Fitting a nanobody to a helical face of an archaeal protein

Helices offer a binder few free backbone groups, because most are already hydrogen-bonded within the fold. The binder must instead cover nonpolar side chains without stranding nearby polar and charged groups away from water. This is the problem posed by the Nitrosopumilus output domain-containing protein from Nitrosotenuis, where a largely helical site mixes aliphatic residues with a tyrosine, an arginine and a glutamate.

The target sequence is: MVRISDEIERDVIHLIVEKRLFSISKQTCDLVGNRLQEKYGCYFDKCLEHPEYLLDILSEAYGASAKNIVNQILDDLEQLSITPKIESFQTRLTKFVS

The starting nanobody (VHH) is: QVQLVESGGGLVQAGGSLRLSCAASGISLIFYDVAWYRQDPGKQRALVARITTGGSTDYDDSVKGRFTISRDNAKNTVHLQMNSLKPEDTAVYYCNAVTVDGIANYWGQGTQVTVSS

All structures and binding effects here are computed rather than measured. Numbering runs sequentially along each chain and follows no antibody scheme.

The starting model uses two of the binder's variable loops, CDR1 and CDR3. In CDR1, Phe31 lies among target Leu31, Val32, Arg35, Glu60 and Ala61, while Ser28 and Tyr32 hydrogen-bond to the backbone of target Glu60 and Ala61, respectively. In CDR3, Thr99, Asp101, Ile103 and Ala104 gather around target Tyr62, and binder Asp101 hydrogen-bonds to target Thr28 and Tyr62. Each trial mutates the best design so far and is judged against it.

If D58N+V100I is made, as in trial 1, binding is predicted to be comparable. Binder position 58, in CDR2, makes no lasting contact as either aspartate or asparagine. Binder Ile100 rests against target Gln27 as valine does, so its extra carbon finds no new partner, and binder Asp101 stops packing against target Tyr62. Neither mutation is kept.

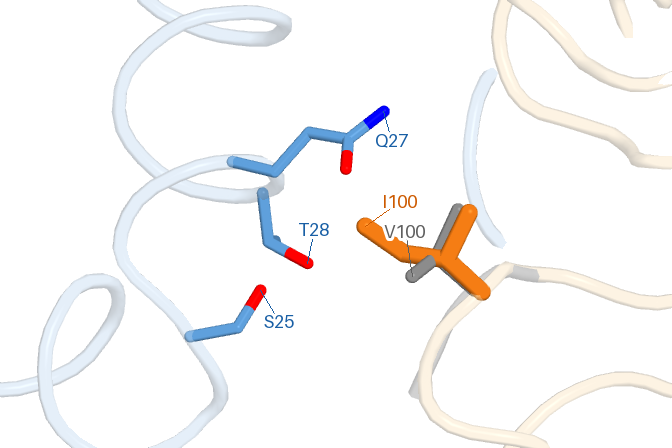
V100I is shown near target Ser25, Gln27 and Thr28, with the old side chain gray, the new one orange and target residues blue. Throughout, dashed lines are the polar contacts of just the one model drawn; a bond that most other predictions lack is treated as absent in the text.

With F31D, in trial 2, the nanobody is predicted to bind far more loosely. The phenyl ring of binder Phe31 covers a largely nonpolar patch, whereas the aspartate variant cannot be placed reliably on the target. A carboxylate would probably be costly to bury against target Leu31 and Val32, and might also repel target Glu60. Phenylalanine stays.

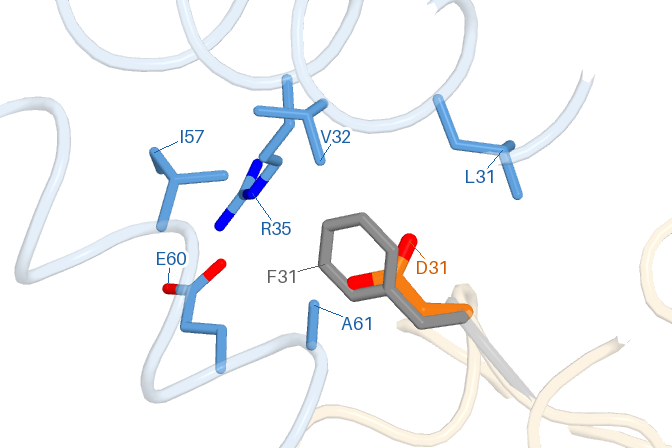
F31D is laid onto the earlier design's pose among target Leu31, Val32, Arg35, Ile57, Glu60 and Ala61.

Predicted affinity following I103A, in trial 3, is maintained. Binder Ile103 touches target Ile24 and Tyr62. Alanine keeps the tyrosine contact, gives up the isoleucine and adds a backbone hydrogen bond to target Ser65, while the bond from binder Asp101 to target Thr28 disappears. These changes may offset one another, and the full bulk of isoleucine seems dispensable. With no gain, the mutation is set aside.

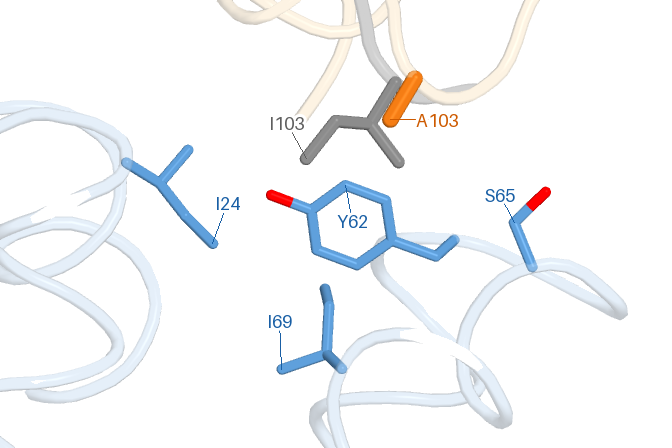
I103A is shown with target Ile24, Tyr62, Ser65 and Ile69.

For the I30W+G54D variant of trial 4, modelled binding improves. Binder Ile30, in CDR1, only grazes target Glu38. Tryptophan lies against target Asn34, Arg35 and Glu38 and hydrogen-bonds to the backbone of target Leu31, whose side of the site also gains contact with binder Val100. An indole suits such a mixed surface, offering both a broad face and an NH donor. Binder position 54, in CDR2, has no stable contact before or after, which makes tryptophan the likelier cause, although this trial cannot separate the two. Both mutations are carried forward.

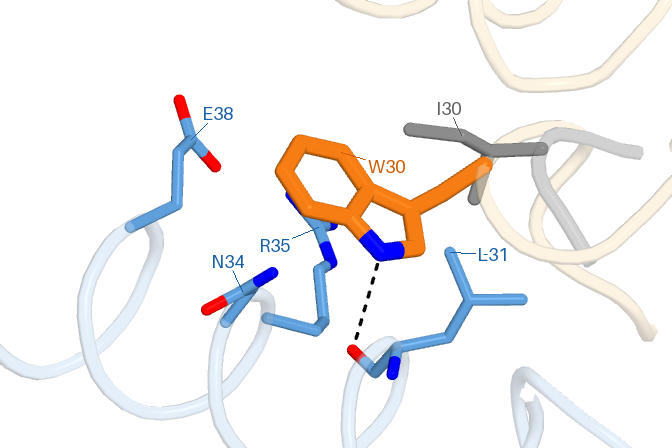
I30W is shown with target Leu31, Asn34, Arg35 and Glu38.

The W30D+D101H substitutions of trial 5 greatly reduce predicted affinity, and no dependable complex emerges. Aspartate at binder position 30 replaces the indole with a negative charge near target Glu38. Histidine at binder position 101 replaces a compact residue that touches target Ile24 and hydrogen-bonds to target Thr28 and Tyr62. Either could be responsible, and both are dropped.

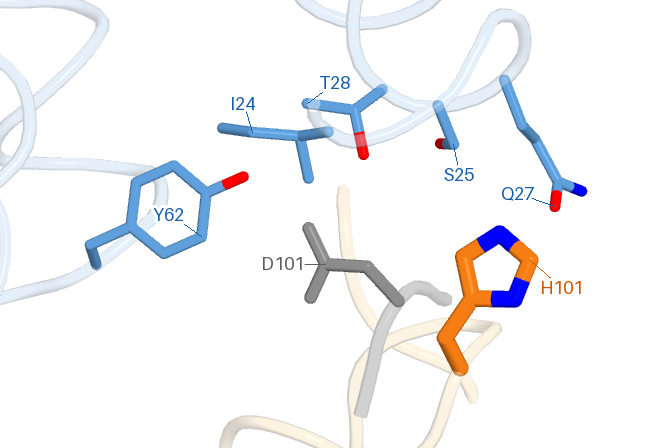
D101H is laid onto the earlier design's pose near target Ile24, Ser25, Gln27, Thr28 and Tyr62.

The Y32W+T53R change in trial 6 seems, by computation, to hurt badly. In the best design so far, binder Tyr32 contacts target Ala61 and bonds to its backbone, and binder Thr53, in CDR2, leans on target Leu31. The variant has no convincing bound arrangement. Tryptophan may be too wide for its place, or arginine too long and charged for a leucine neighbour. The pair is discarded.

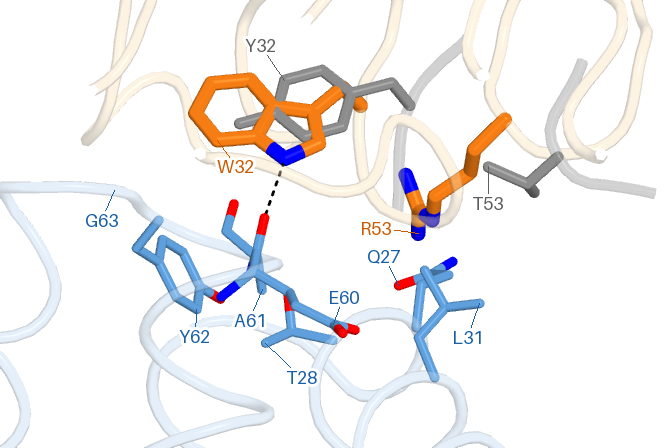
Y32W+T53R is shown with target Gln27, Thr28, Leu31, Glu60, Ala61 and Tyr62.

If F31L is made on this design, in trial 7, binding is expected to be far poorer. Binder Phe31 now reaches target Ile57 as well as its original partners, and with leucine the nanobody's placement becomes uncertain. Hydrophobicity alone appears insufficient in these surroundings, perhaps because the smaller side chain leaves part of the patch uncovered. The design is left as it is.

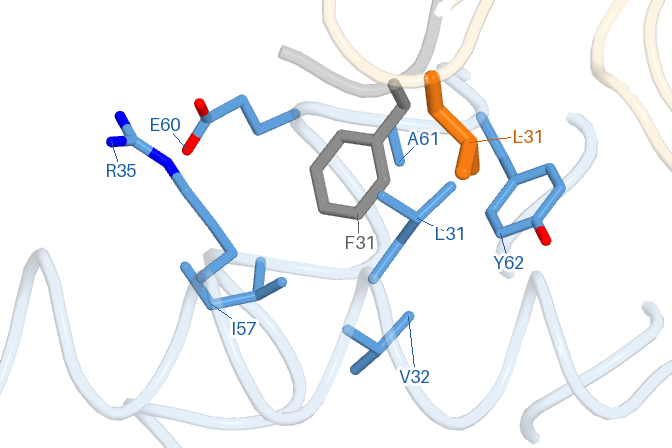
F31L is shown with target Leu31, Val32, Arg35, Ile57, Glu60, Ala61 and Tyr62.

With F31Y+V100P, in trial 8, the nanobody is modelled as binding much more weakly, with no well-defined orientation. Tyrosine would bring a hydroxyl into the patch around target Val32 and Ile57. Proline would constrain CDR3 where binder Val100 meets target Gln27 and Leu31. Their effects cannot be told apart, and neither is retained.

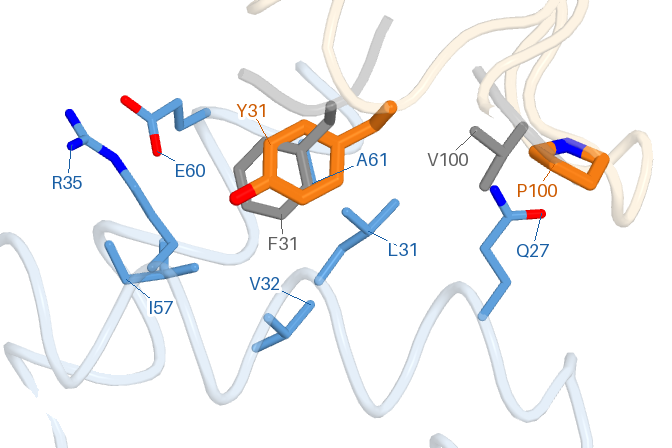
F31Y+V100P is shown with target Gln27, Leu31, Val32, Arg35, Ile57, Glu60 and Ala61.

Computed affinity following S28P+T53G, in trial 9, decreases sharply, and the complex is too uncertain to read. Binder Ser28 forms a backbone-to-backbone hydrogen bond with target Glu60, which proline, with its restricted angles and missing amide hydrogen, could disrupt. Glycine removes the side chain with which binder Thr53 meets target Leu31. Both explanations are plausible, and the pair is rejected.

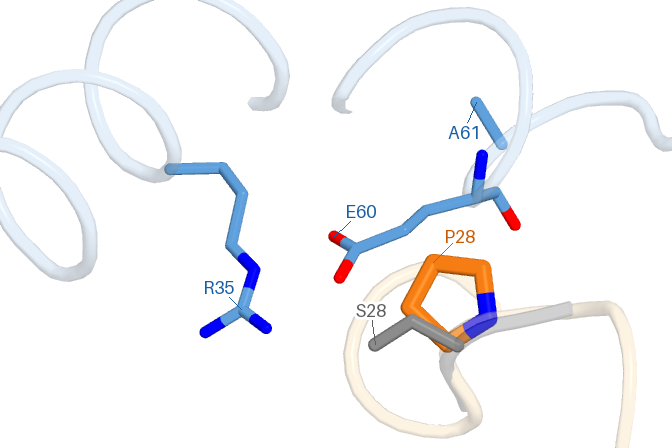
S28P is laid onto the earlier design's pose beside target Arg35, Glu60 and Ala61.

For the S28V+D101Y variant of trial 10, predicted binding deteriorates severely. No trustworthy structure is available to show why. A branched valine may disturb CDR1 beside target Glu60, or tyrosine may be too large for the place where binder Asp101 bonds to target Thr28 and Tyr62. Serine and aspartate remain.

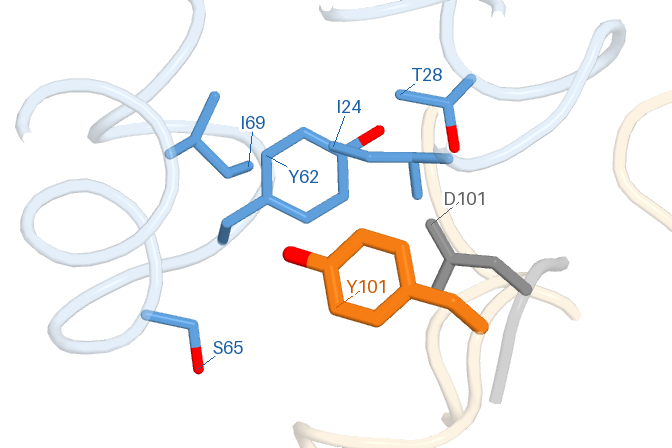
D101Y is shown with target Ile24, Thr28, Tyr62, Ser65 and Ile69.

The W30H substitution of trial 11 strongly reduces modelled affinity and leaves the binding mode unresolved. Histidine is aromatic and can donate a hydrogen bond, but its smaller ring probably cannot both reach the backbone of target Leu31 and cover target Asn34, Arg35 and Glu38. As the only mutation, it ties the loss to binder position 30, where tryptophan is kept.

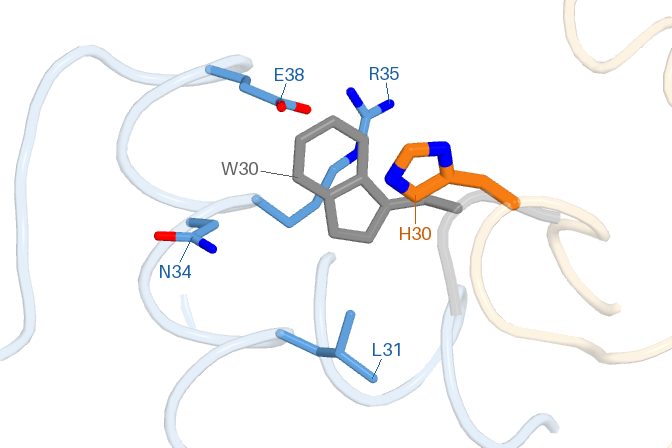
W30H is shown with target Leu31, Asn34, Arg35 and Glu38.

The W30I change in trial 12 is predicted to hurt. Of the indole's partners, isoleucine keeps only target Arg35. Binder Val100 also leaves target Leu31, and binder Asp101 loses its bond to target Thr28, although binder Thr53 gains one to target Gln27. Because binder Asp54 is still present, this reversion isolates the value of tryptophan and supports crediting it for trial 4. Tryptophan again stays.

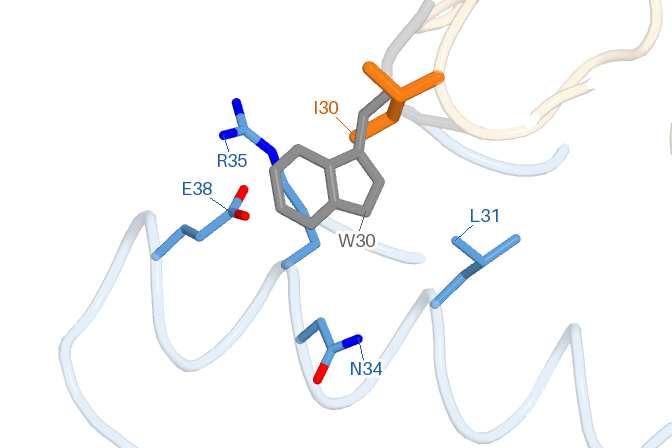
W30I is shown with target Leu31, Asn34, Arg35 and Glu38.

If T53S is made, in trial 13, binding is expected to be poorer. Binder Thr53 sits against target Leu31, whereas serine merely brushes that residue and target Gln27. Serine retains the hydroxyl and lacks only the methyl group, so the nonpolar part of threonine appears to be useful here. The mutation is not adopted.

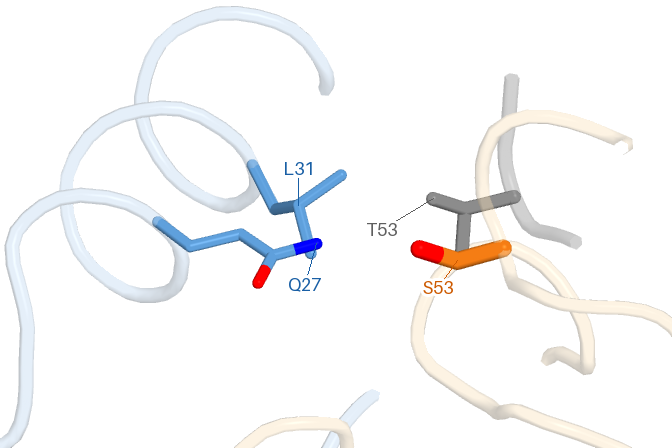
T53S is shown with target Gln27 and Leu31.

With S28N+F31T, in trial 14, the nanobody is predicted to hold the target far more loosely, and it settles into no credible position. Threonine probably covers too little of the surface that binder Phe31 spans between target Leu31 and Ala61. Asparagine could also alter the fit of binder position 28 against target Glu60, so the loss cannot be assigned to either alone. Both are dropped.

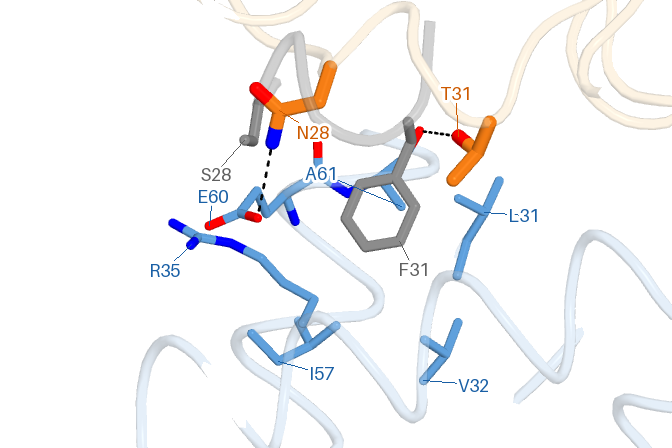
S28N+F31T is shown with target Leu31, Val32, Arg35, Ile57, Glu60 and Ala61.

Predicted affinity following Y32H+T53V, in trial 15, increases. Binder His32 preserves tyrosine's contact with target Ala61 and the hydrogen bond to its backbone. Binder Val53 meets target Leu31 as threonine does, and binder Ile27 newly touches target Glu60. Exchanging a hydroxyl for a methyl beside a leucine fits the reading of trial 13, but the contacts change too little to show which mutation matters. Both enter the best design so far.

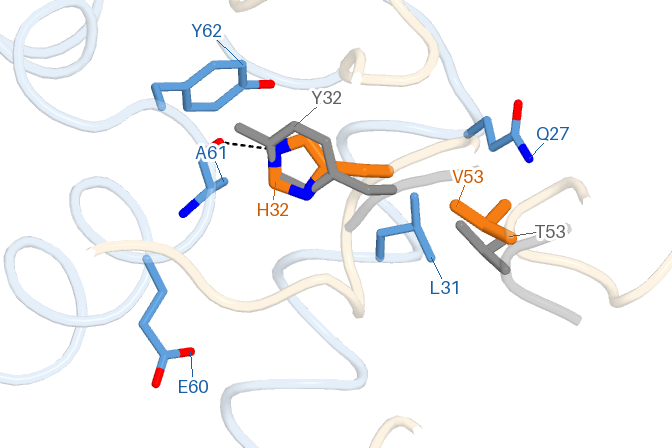
Y32H+T53V is shown with target Gln27, Leu31, Glu60, Ala61 and Tyr62.

For the G26S variant of trial 16, modelled binding persists about unchanged. Binder position 26, at the beginning of CDR1, only skims target Ser59 with either residue. The added side chain apparently lies too far out on the rim to matter, and glycine is retained.

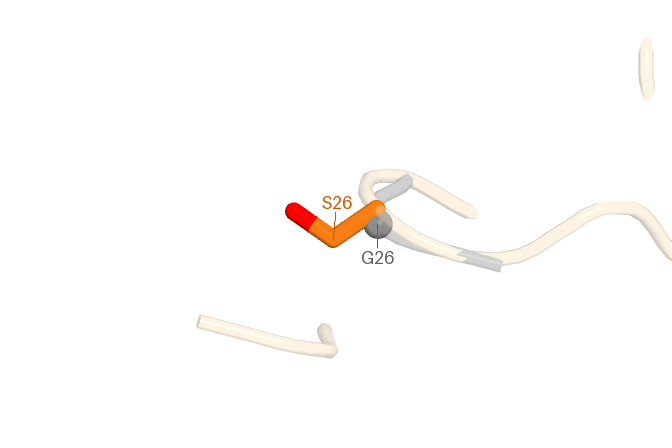
G26S is shown with no target residue close enough to be drawn.

The F31Q+Y106F substitutions of trial 17 reduce computed affinity steeply, leaving no reliable picture of the interface. Glutamine would set a polar amide against target Leu31, Val32 and Ile57. In CDR3, phenylalanine removes the hydroxyl through which binder Tyr106 presumably bonds to the backbone of target Tyr62. Each could be costly, and neither is kept.

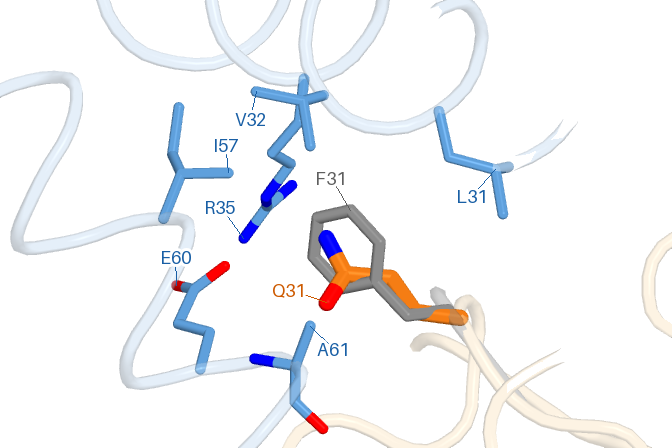
F31Q is shown with target Leu31, Val32, Arg35, Ile57, Glu60 and Ala61.

The F31L change, made again in trial 18, is predicted to help. Binder Leu31 keeps phenylalanine's contacts with target Leu31 and Ala61, adds target Tyr62, and releases target Val32, Arg35, Ile57 and Glu60. Binder Trp30 takes over part of that surface, now packing against target Leu31, Val32 and Ile57. In exchange, it leaves target Asn34 and Glu38 and loses its hydrogen bond to the backbone of target Leu31. The mutation is carried forward.

The same mutation gives a large predicted loss in trial 7, and the two backgrounds differ only by Y32H+T53V. One or both of those changes may allow CDR1 to settle so that the indole fills the room leucine leaves. The value of a side chain can thus depend on whether its neighbours are able to repack.

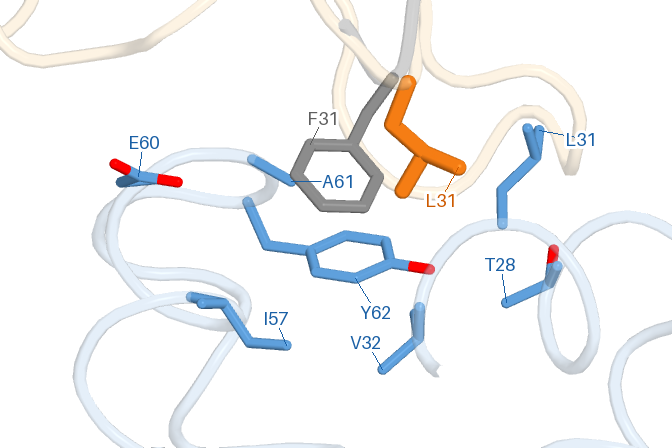
F31L is shown with target Thr28, Leu31, Val32, Ile57, Glu60, Ala61 and Tyr62.

If L31I+I103D is made, in trial 19, binding is expected to be far poorer. Binder Ile31 keeps leucine's partners and adds target Thr28, and binder Val53 picks up contact with target Leu31. Binder Asp103, however, loses isoleucine's packing against target Ile24 and Tyr62 and scarcely reaches target Tyr62 and Ser65. Binder Asp101 loses its bond to target Thr28, but trial 3 tolerates both that loss and a smaller residue at binder position 103. The new charge is therefore the likelier culprit, though the altered branching of binder Ile31 is not excluded. Neither mutation is kept.

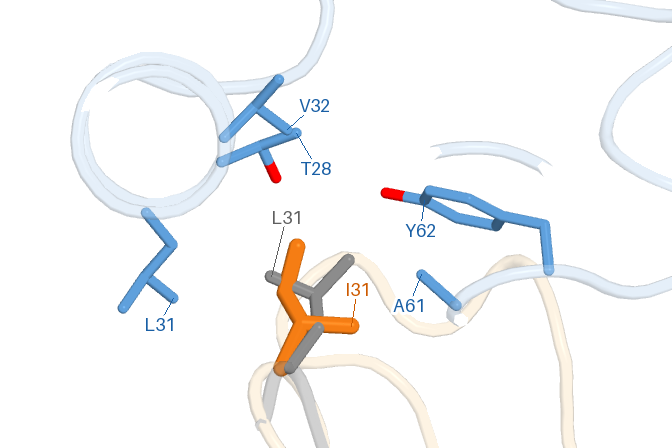
L31I is shown with target Thr28, Leu31, Val32, Ala61 and Tyr62.

The best design overall is that of trial 18, which carries I30W+F31L+Y32H+T53V+G54D. It is predicted to bind far better than the starting nanobody, and its interface is modelled with confidence.

Its sequence is: QVQLVESGGGLVQAGGSLRLSCAASGISLWLHDVAWYRQDPGKQRALVARITVDGSTDYDDSVKGRFTISRDNAKNTVHLQMNSLKPEDTAVYYCNAVTVDGIANYWGQGTQVTVSS

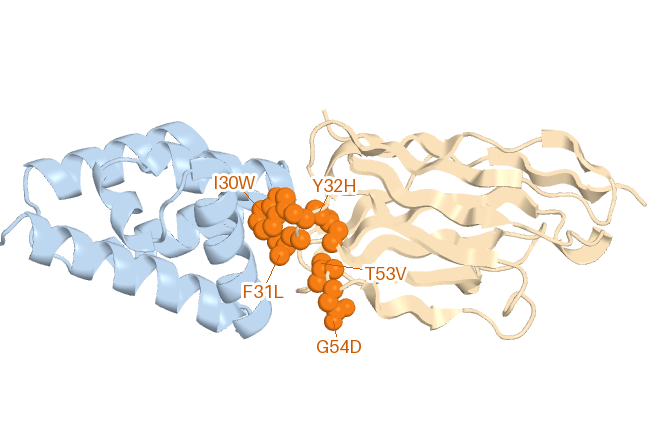
The whole final complex is shown with the target pale blue, the binder pale orange and the side chains that differ from the start as orange spheres.

Against this target, the predictions favor a CDR1 that covers the nonpolar patch with a matched pair of side chains. Binder position 30 prefers tryptophan, which in the final model lies against target Leu31, Val32, Arg35, Ile57 and Ala61 and hydrogen-bonds to target Glu60. Binder position 31 prefers a hydrophobic residue, phenylalanine alongside binder Tyr32 and Thr53, but leucine once His32 and Val53 are present. Binder positions 28 and 32 secure the loop with hydrogen bonds to the backbone of target Glu60 and Ala61. In CDR2, a small branched residue is favored at position 53, although it is not a steady contact in the final model.

In CDR3, the favored arrangement surrounds target Tyr62 with binder Thr99, Asp101, Ile103 and Ala104. Binder Asp101 bonds to target Thr28 and Tyr62, binder Tyr106 bonds to that tyrosine's backbone, and binder Val100 covers target Gln27 and Leu31. Conservative changes at binder positions 26, 58 and 100 make little predicted difference, as does alanine at 103. The predictions argue against smaller residues at binder position 30 and aspartate at 31. Less certainly, because the mutations come in pairs, they also argue against other polar residues at 31, rings at 101, negative charge at 103, added bulk at 32 or 53, and proline at 28 or 100.